The target is 1205_t:CDS:1 from Paraglomus brasilianum, possibly a single domain of it: MSQALQTISQETALVDNIPSLDISRTLTAIQTAITRLDTTTATMTNRIDALTTTMTNRIDALTDRIDNMDTRNLARVLNLRITAPDTTLEVISDTTGNVPQNYPETIAALRAMTRQNIDALLTFYRLQNTGTVENKRIRLAKHLGIRLS

The starting antibody Fv, with each chain numbered sequentially: VH: DVQLQESGPSLVKPSQTLSLTCSVTGDSISRGYWSWIRKFPGNRLEYMGYVDRDGDTYYNPSLKSRISITRDTSKNQYYLDLNSVTTEDTATYYCANDNLSYWGQGTLVTVSA VL: DIVLTQSPATLSVTPGNSVSLSCRASQSVYGFVHWYQQKSHESPRLLIKYASELQSGIPSRFRGRGRGTRFRLSINSVETEDFGMYFCQQDLTEPLTFGGGTKLEIK

Predicted starting complex, target first:
């Protein structure tokens, strides 16, 4: 009986130690897991914020391009209605909103314009720069919405 | 960065052909327009003509059929020929690029007997 | 041909003063006028494109203005290096033509 109680006591002490050791190991593992989750969550949050900023900037740039395209097309439509050679034409910007210094103010100016200035405008608008001077003038007129008679 | 240099004879006899060469460095004459301009005694400038990137030419009507502008893209040079010269063709001759932003140093050509 | 008439033919000025040079076209050239400087024994130098566009490397004391048939080149506070000939040139239509020039000289 005495040895049996001592054996039970020793086994009970081992069982007591084992639960206490298991709890400590479990708490350490939980702490490690929480730290990893916090690190992963912080990394994901930073990546999401960076992506959101990038996407917002891209959407804003697309909106600006659409507005510019709408403005340019309206100007072309208005130019199509102009028939008098001395009426001031609507200005067509490039895709980034820049305006050329040598823009033809009137149909008369476009008709008189030198080959060099026509070529500069074709380059400015990123149009093909081939053919006769008259082919180039017609190509430019089409881009600007201008009717040459 | 673009540099142009005229070369050729400084003296030409009446009725002969005035021939000049423009050597271009820092850009290819296969692009843009390449011009000849002359300055008469008394500071009068006259635009003579150009050759473009396609080899097509423009000539000032005041020179009629006397002028010829040609090029050699392999040497990066272009040329002026002015036929049947008179003393009134005495001038400083310049070559220049298409927007006239780069000019050669100029060469004085005297037409006299 | 489009005739460009420059005035005055000669302009005498004391360094530090400002001047204005005139160029008149025989018909409208809109904004297709350009300005050149030529000093003694040098080639012409492009100063102003399209009436008012200052070229790279040109001092900000140079200013161009005008449209149609009347153009001006202004030089604020003339420096000794500015003396020489000034030409206007049109390239609206061929043939390209130059003005007769204005000589800017020390008073």

All the structures and binding effects here were predicted; none came from measurement.

Against the starting design, the mutant with light-chain L:Leu92 to Lys lost heavily on predicted affinity. The leucine had rested against the target's Ala112 while its backbone hydrogen-bonded to that of Thr114. With lysine, no reliable binding pose emerged. A backbone bond needs no particular side chain, so the likelier trouble was a charge placed against a small nonpolar patch.

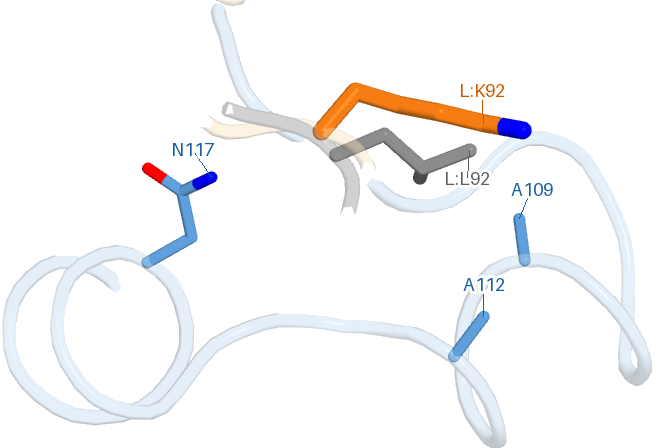
L:Leu92 to Lys near Ala109, Ala112 and Asn117, with the old side chain gray, the new one orange and the target's residues blue. In every panel, a dashed line is a polar contact in that particular model; the discussion ignores those that don't recur across predictions.

Next door, L:Thr93 to Leu gave a large predicted loss of affinity. Threonine had both touched Ala112 and hydrogen-bonded to its backbone. Leucine is bulkier and has no hydroxyl, which may explain why this mutant could not be placed with confidence.

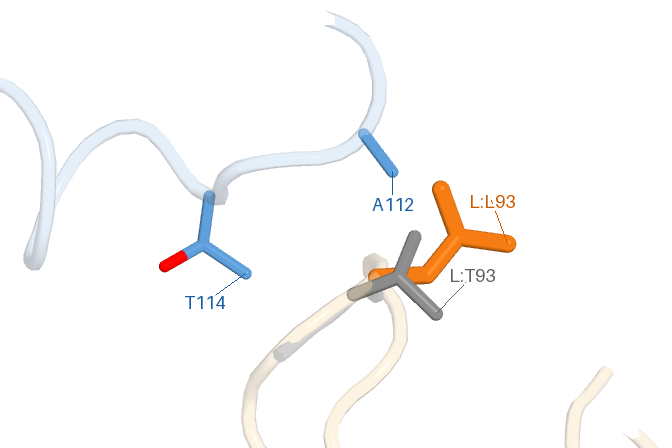
L:Thr93 to Leu, with the target's Ala112 and Thr114.

As a result of heavy-chain H:Asp54 to Leu together with L:Leu92 to Phe, predicted affinity was lost. The aspartate had only grazed the target's Arg115, and the modelled complex was too uncertain to show new contacts. Removing an acid near an arginine could have hurt, as could crowding Ala112 with a ring; the pair could not tell us which.

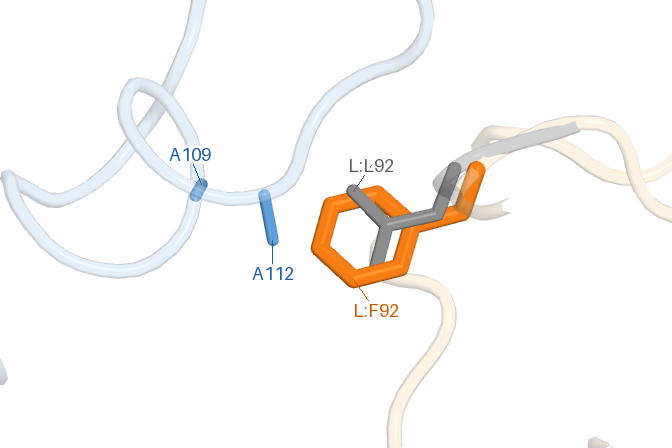
L:Leu92 to Phe, with the target's Ala109 and Ala112.

When the binder carried H:Tyr33 to Phe, H:Arg53 to Pro, L:Asp91 to Phe and L:Leu92 to Ile, its predicted affinity fell steeply. H:Tyr33 had hydrogen-bonded to the target's Arg115 and Asp119, H:Arg53 to Asn129, and L:Asp91 to Thr114 and Asn117, partly through its backbone. Those polar side chains all became nonpolar, while the leucine against Ala112 changed shape. No convincing pose remained, and no single mutation could be blamed.

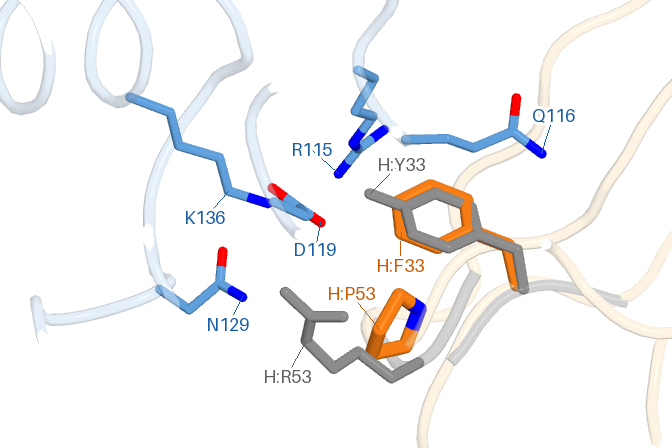
H:Tyr33 to Phe and H:Arg53 to Pro, laid onto the earlier design's pose, with the target's Arg115, Gln116, Asp119, Asn129 and Lys136.

Our calculations indicated that H:Asp56 to Gln with L:Leu92 to Gly strongly disfavored complex formation. Glutamine lacks the charge for the aspartate's salt bridge to Arg115, and glycine has no side chain to cover Ala112. Either might have been why the pose became uncertain. The starting sequence remained our working design.

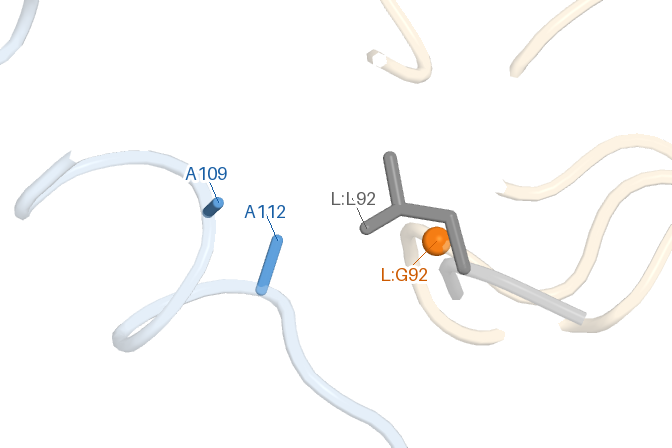
L:Leu92 to Gly, with the target's Ala109 and Ala112.

Against that design, the mutant with H:Arg53 to Tyr and H:Asp98 to Thr won on predicted affinity. The arginine had bonded to Asn129, but it also sat near the target's Lys136, positive against positive. Tyrosine gave up Asn129 and hydrogen-bonded to Arg115 and Lys136. Position H:98 went from brushing Gln116 to having no persistent contact, and L:Tyr30 settled against Thr106. Trading repulsion for hydrogen bonds was the plausible explanation, although the mutations were never separated. Both entered the working design.

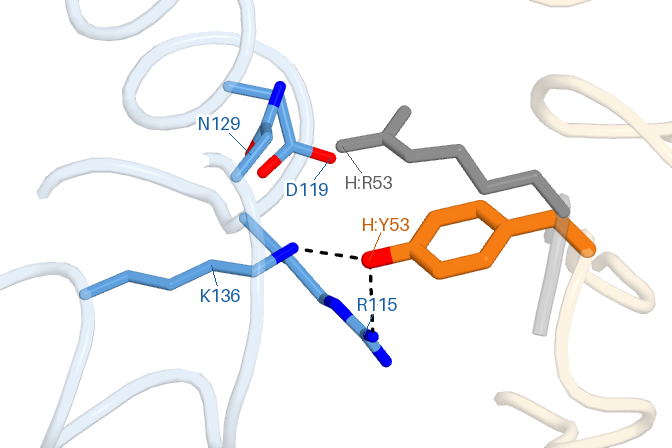
H:Arg53 to Tyr, with the target's Arg115, Asp119, Asn129 and Lys136.

For H:Tyr33 to Met, the prediction was a large drop in affinity from the new working design. Methionine still lay against Arg115 and Gln116, but the hydrogen bonds to Arg115 and Asp119 were gone, along with the packing on Asp119. Nonpolar bulk was apparently a poor substitute for a ring and hydroxyl among these charged side chains.

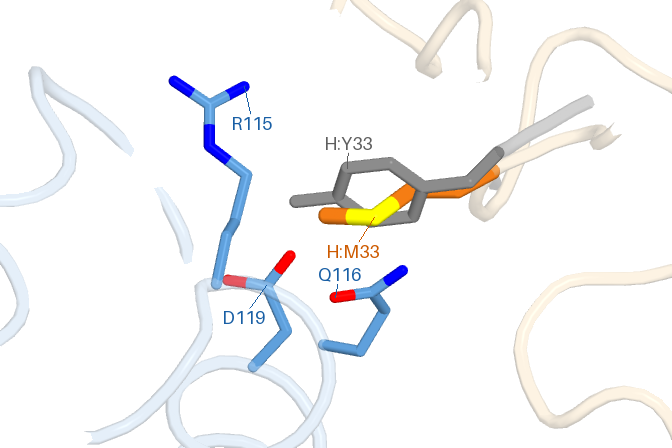
H:Tyr33 to Met, with the target's Arg115, Gln116 and Asp119.

With L:Phe32 to Asn and L:Thr93 to Tyr, much of the predicted affinity was lost. The phenylalanine had spanned the target's Asn102, Met113 and Asn117, a surface that a small amide would probably cover poorly. Tyrosine kept a hydroxyl at L:93, but presumably too far out to reach the Ala112 backbone. Without a trustworthy pose, both explanations stayed conjectures.

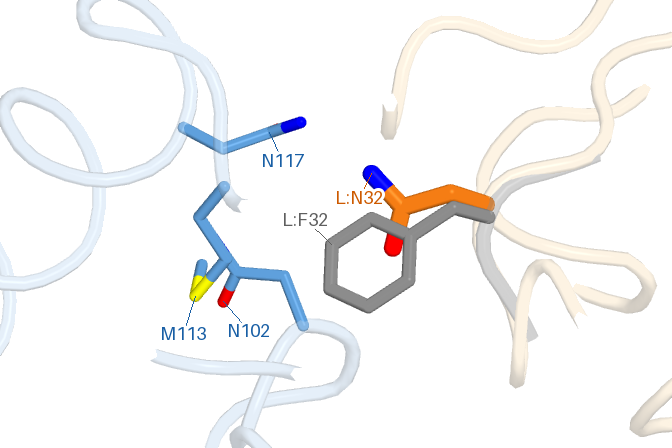
L:Phe32 to Asn, laid onto the earlier design's pose, with the target's Asn102, Met113 and Asn117.

Once the binder carried L:Tyr30 to Asp and L:Phe32 to Leu, its predicted affinity fell sharply. The tyrosine had lain across the target's Glu105, Thr106 and Ala109, hydrogen-bonding to Thr106. This mutant removed neighboring aromatic rings and put an acid where Glu105 might repel it. Its position on the target could not be established.

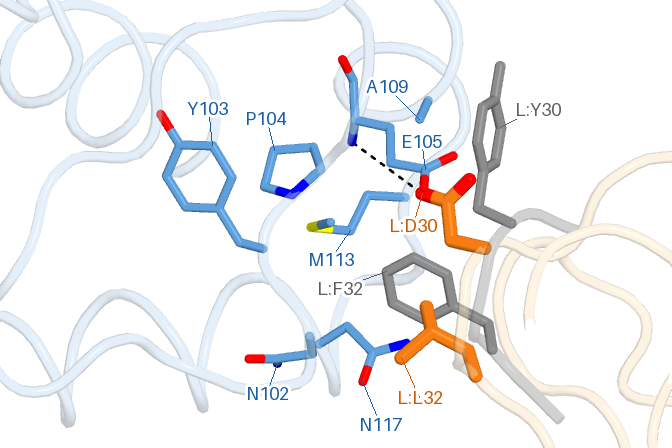
L:Tyr30 to Asp and L:Phe32 to Leu, with target residues including Asn102, Glu105, Ala109, Met113 and Asn117.

Our calculations indicated that L:Gly31 to Arg was roughly neutral toward complex formation. Glycine had made no lasting contact, and arginine only skimmed Gln101 and Glu105, while the framework residue L:Arg67 stopped packing against Glu105. A positive charge near an acid seemingly offered little without a firm pairing. The glycine stayed.

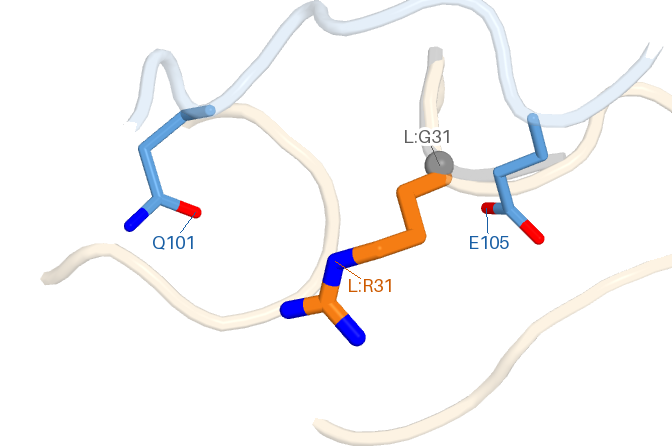
L:Gly31 to Arg, with the target's Gln101 and Glu105.

Against the working design, L:Glu53 to Thr came out ahead on predicted affinity. The glutamate in this second light-chain loop had scarcely reached the target's Gln101, whereas threonine packed against it and formed a hydrogen bond. A short side chain with a hydroxyl seemed to fit that amide better, even though L:Arg67 lost its packing on Glu105 here too. We carried the threonine forward.

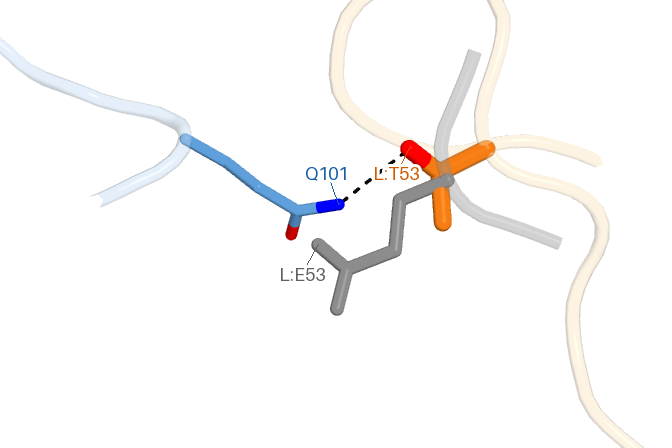
L:Glu53 to Thr, with the target's Gln101.

The combination of H:Ile29 to Val, H:Ser101 to Ala, L:Asp91 to Ser and L:Glu94 to Asp gave a predicted gain in affinity. Neither heavy-chain position held a contact with the target before or after. By this stage L:Asp91 bonded only through its backbone, to Asn117, and serine did the same. The shorter acid at L:94 still rested on Thr114. Elsewhere, H:Tyr53 gained packing against Asp119, but the contacts did not clearly explain the improvement. All four mutations joined the working design.

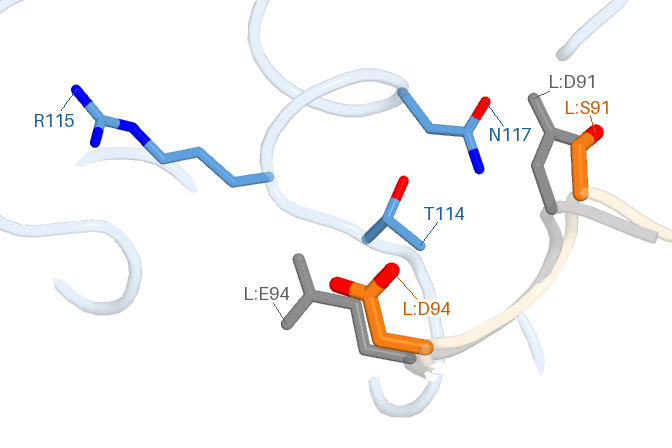
L:Asp91 to Ser and L:Glu94 to Asp, with the target's Thr114, Arg115 and Asn117.

As a result of L:Phe32 to Leu, now on its own, predicted affinity was lost. Leucine kept the contact with Asn102 but not those with Met113 and Asn117, and L:Thr93 no longer packed on Ala112. So being hydrophobic was apparently not enough; the breadth of the ring seemed to matter.

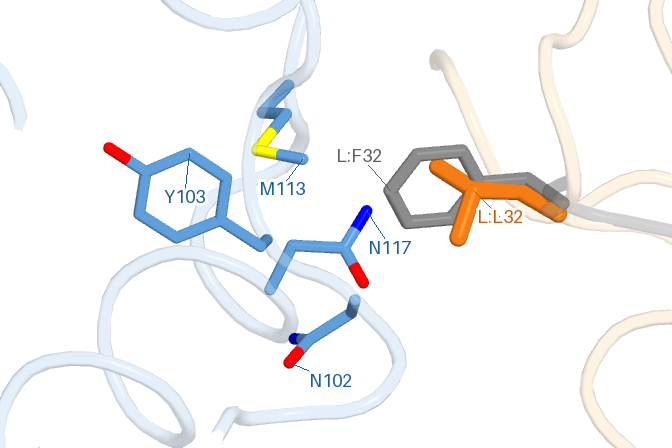
L:Phe32 to Leu, with the target's Asn102, Tyr103, Met113 and Asn117.

When the binder carried H:Asp54 to Tyr and L:Tyr30 to Thr, its predicted affinity fell a long way. In the working design, H:Asp54 had come to form a salt bridge with Arg115. Its replacement merely brushed Asn129, and H:Tyr53 lost its own bond to Arg115. Threonine at L:30 touched Glu105 but missed Thr106 and Ala109. Contacts thinned on both chains, so we could not apportion the damage.

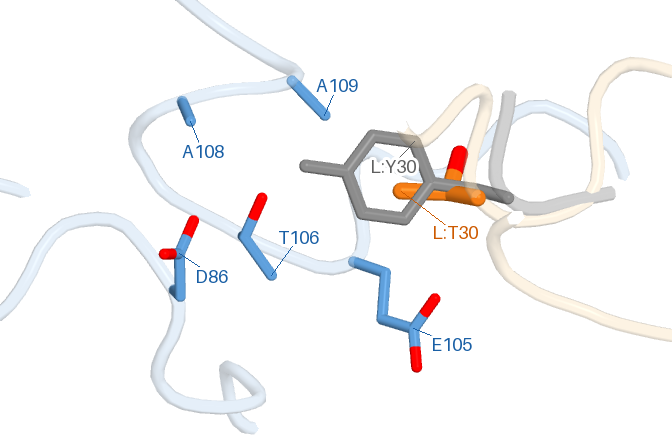
L:Tyr30 to Thr, with target residues including Glu105, Thr106 and Ala109.

The best design overall therefore combined H:Ile29 to Val, H:Arg53 to Tyr, H:Asp98 to Thr, H:Ser101 to Ala, L:Glu53 to Thr, L:Asp91 to Ser and L:Glu94 to Asp. It was predicted to bind far better than the start, with moderate confidence in the modelled interface.

Its sequence was: VH: DVQLQESGPSLVKPSQTLSLTCSVTGDSVSRGYWSWIRKFPGNRLEYMGYVDYDGDTYYNPSLKSRISITRDTSKNQYYLDLNSVTTEDTATYYCANTNLAYWGQGTLVTVSA VL: DIVLTQSPATLSVTPGNSVSLSCRASQSVYGFVHWYQQKSHESPRLLIKYASTLQSGIPSRFRGRGRGTRFRLSINSVETEDFGMYFCQQSLTDPLTFGGGTKLEIK

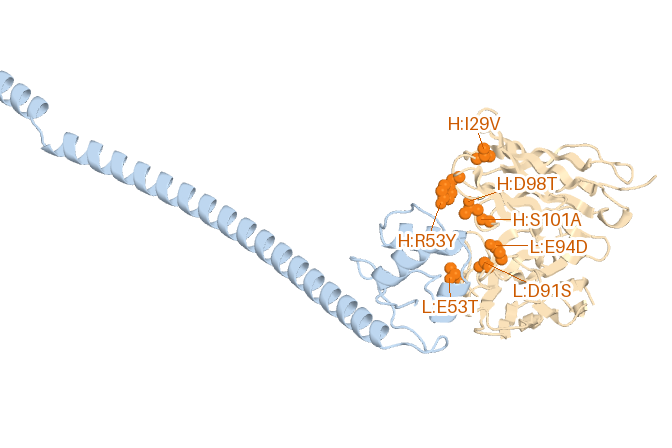
The whole final complex, with the target pale blue, the binder pale orange and the side chains that differ from the start as orange spheres.

So what did this target want? On the heavy chain, the predictions favored acids at H:52, H:54 and H:56 around the target's Arg115, although none was tested alone. They favored tyrosine at H:33, bonding to Asp119, and at H:53, bonding to Arg115, Asp119 and Lys136.

On the light chain, they favored broad rings: L:Tyr30 over Glu105, Thr106 and Ala109, and L:Phe32 over Asn102, Met113 and Asn117. L:Leu92 and L:Thr93 suited the stretch around Ala112 and Thr114, pairing compact packing with bonds to the target's backbone, and L:Thr53 suited Gln101. L:Tyr50 against Gln101 and Asn102, and the L:Arg67 salt bridge to Glu105, were present but never varied.

The predictions argued against shrinking the rings at H:33, L:30 and L:32, putting lysine at L:92 or enlarging L:Thr93, and, more tentatively, against removing acids near Arg115 or leaving a positive charge beside Lys136.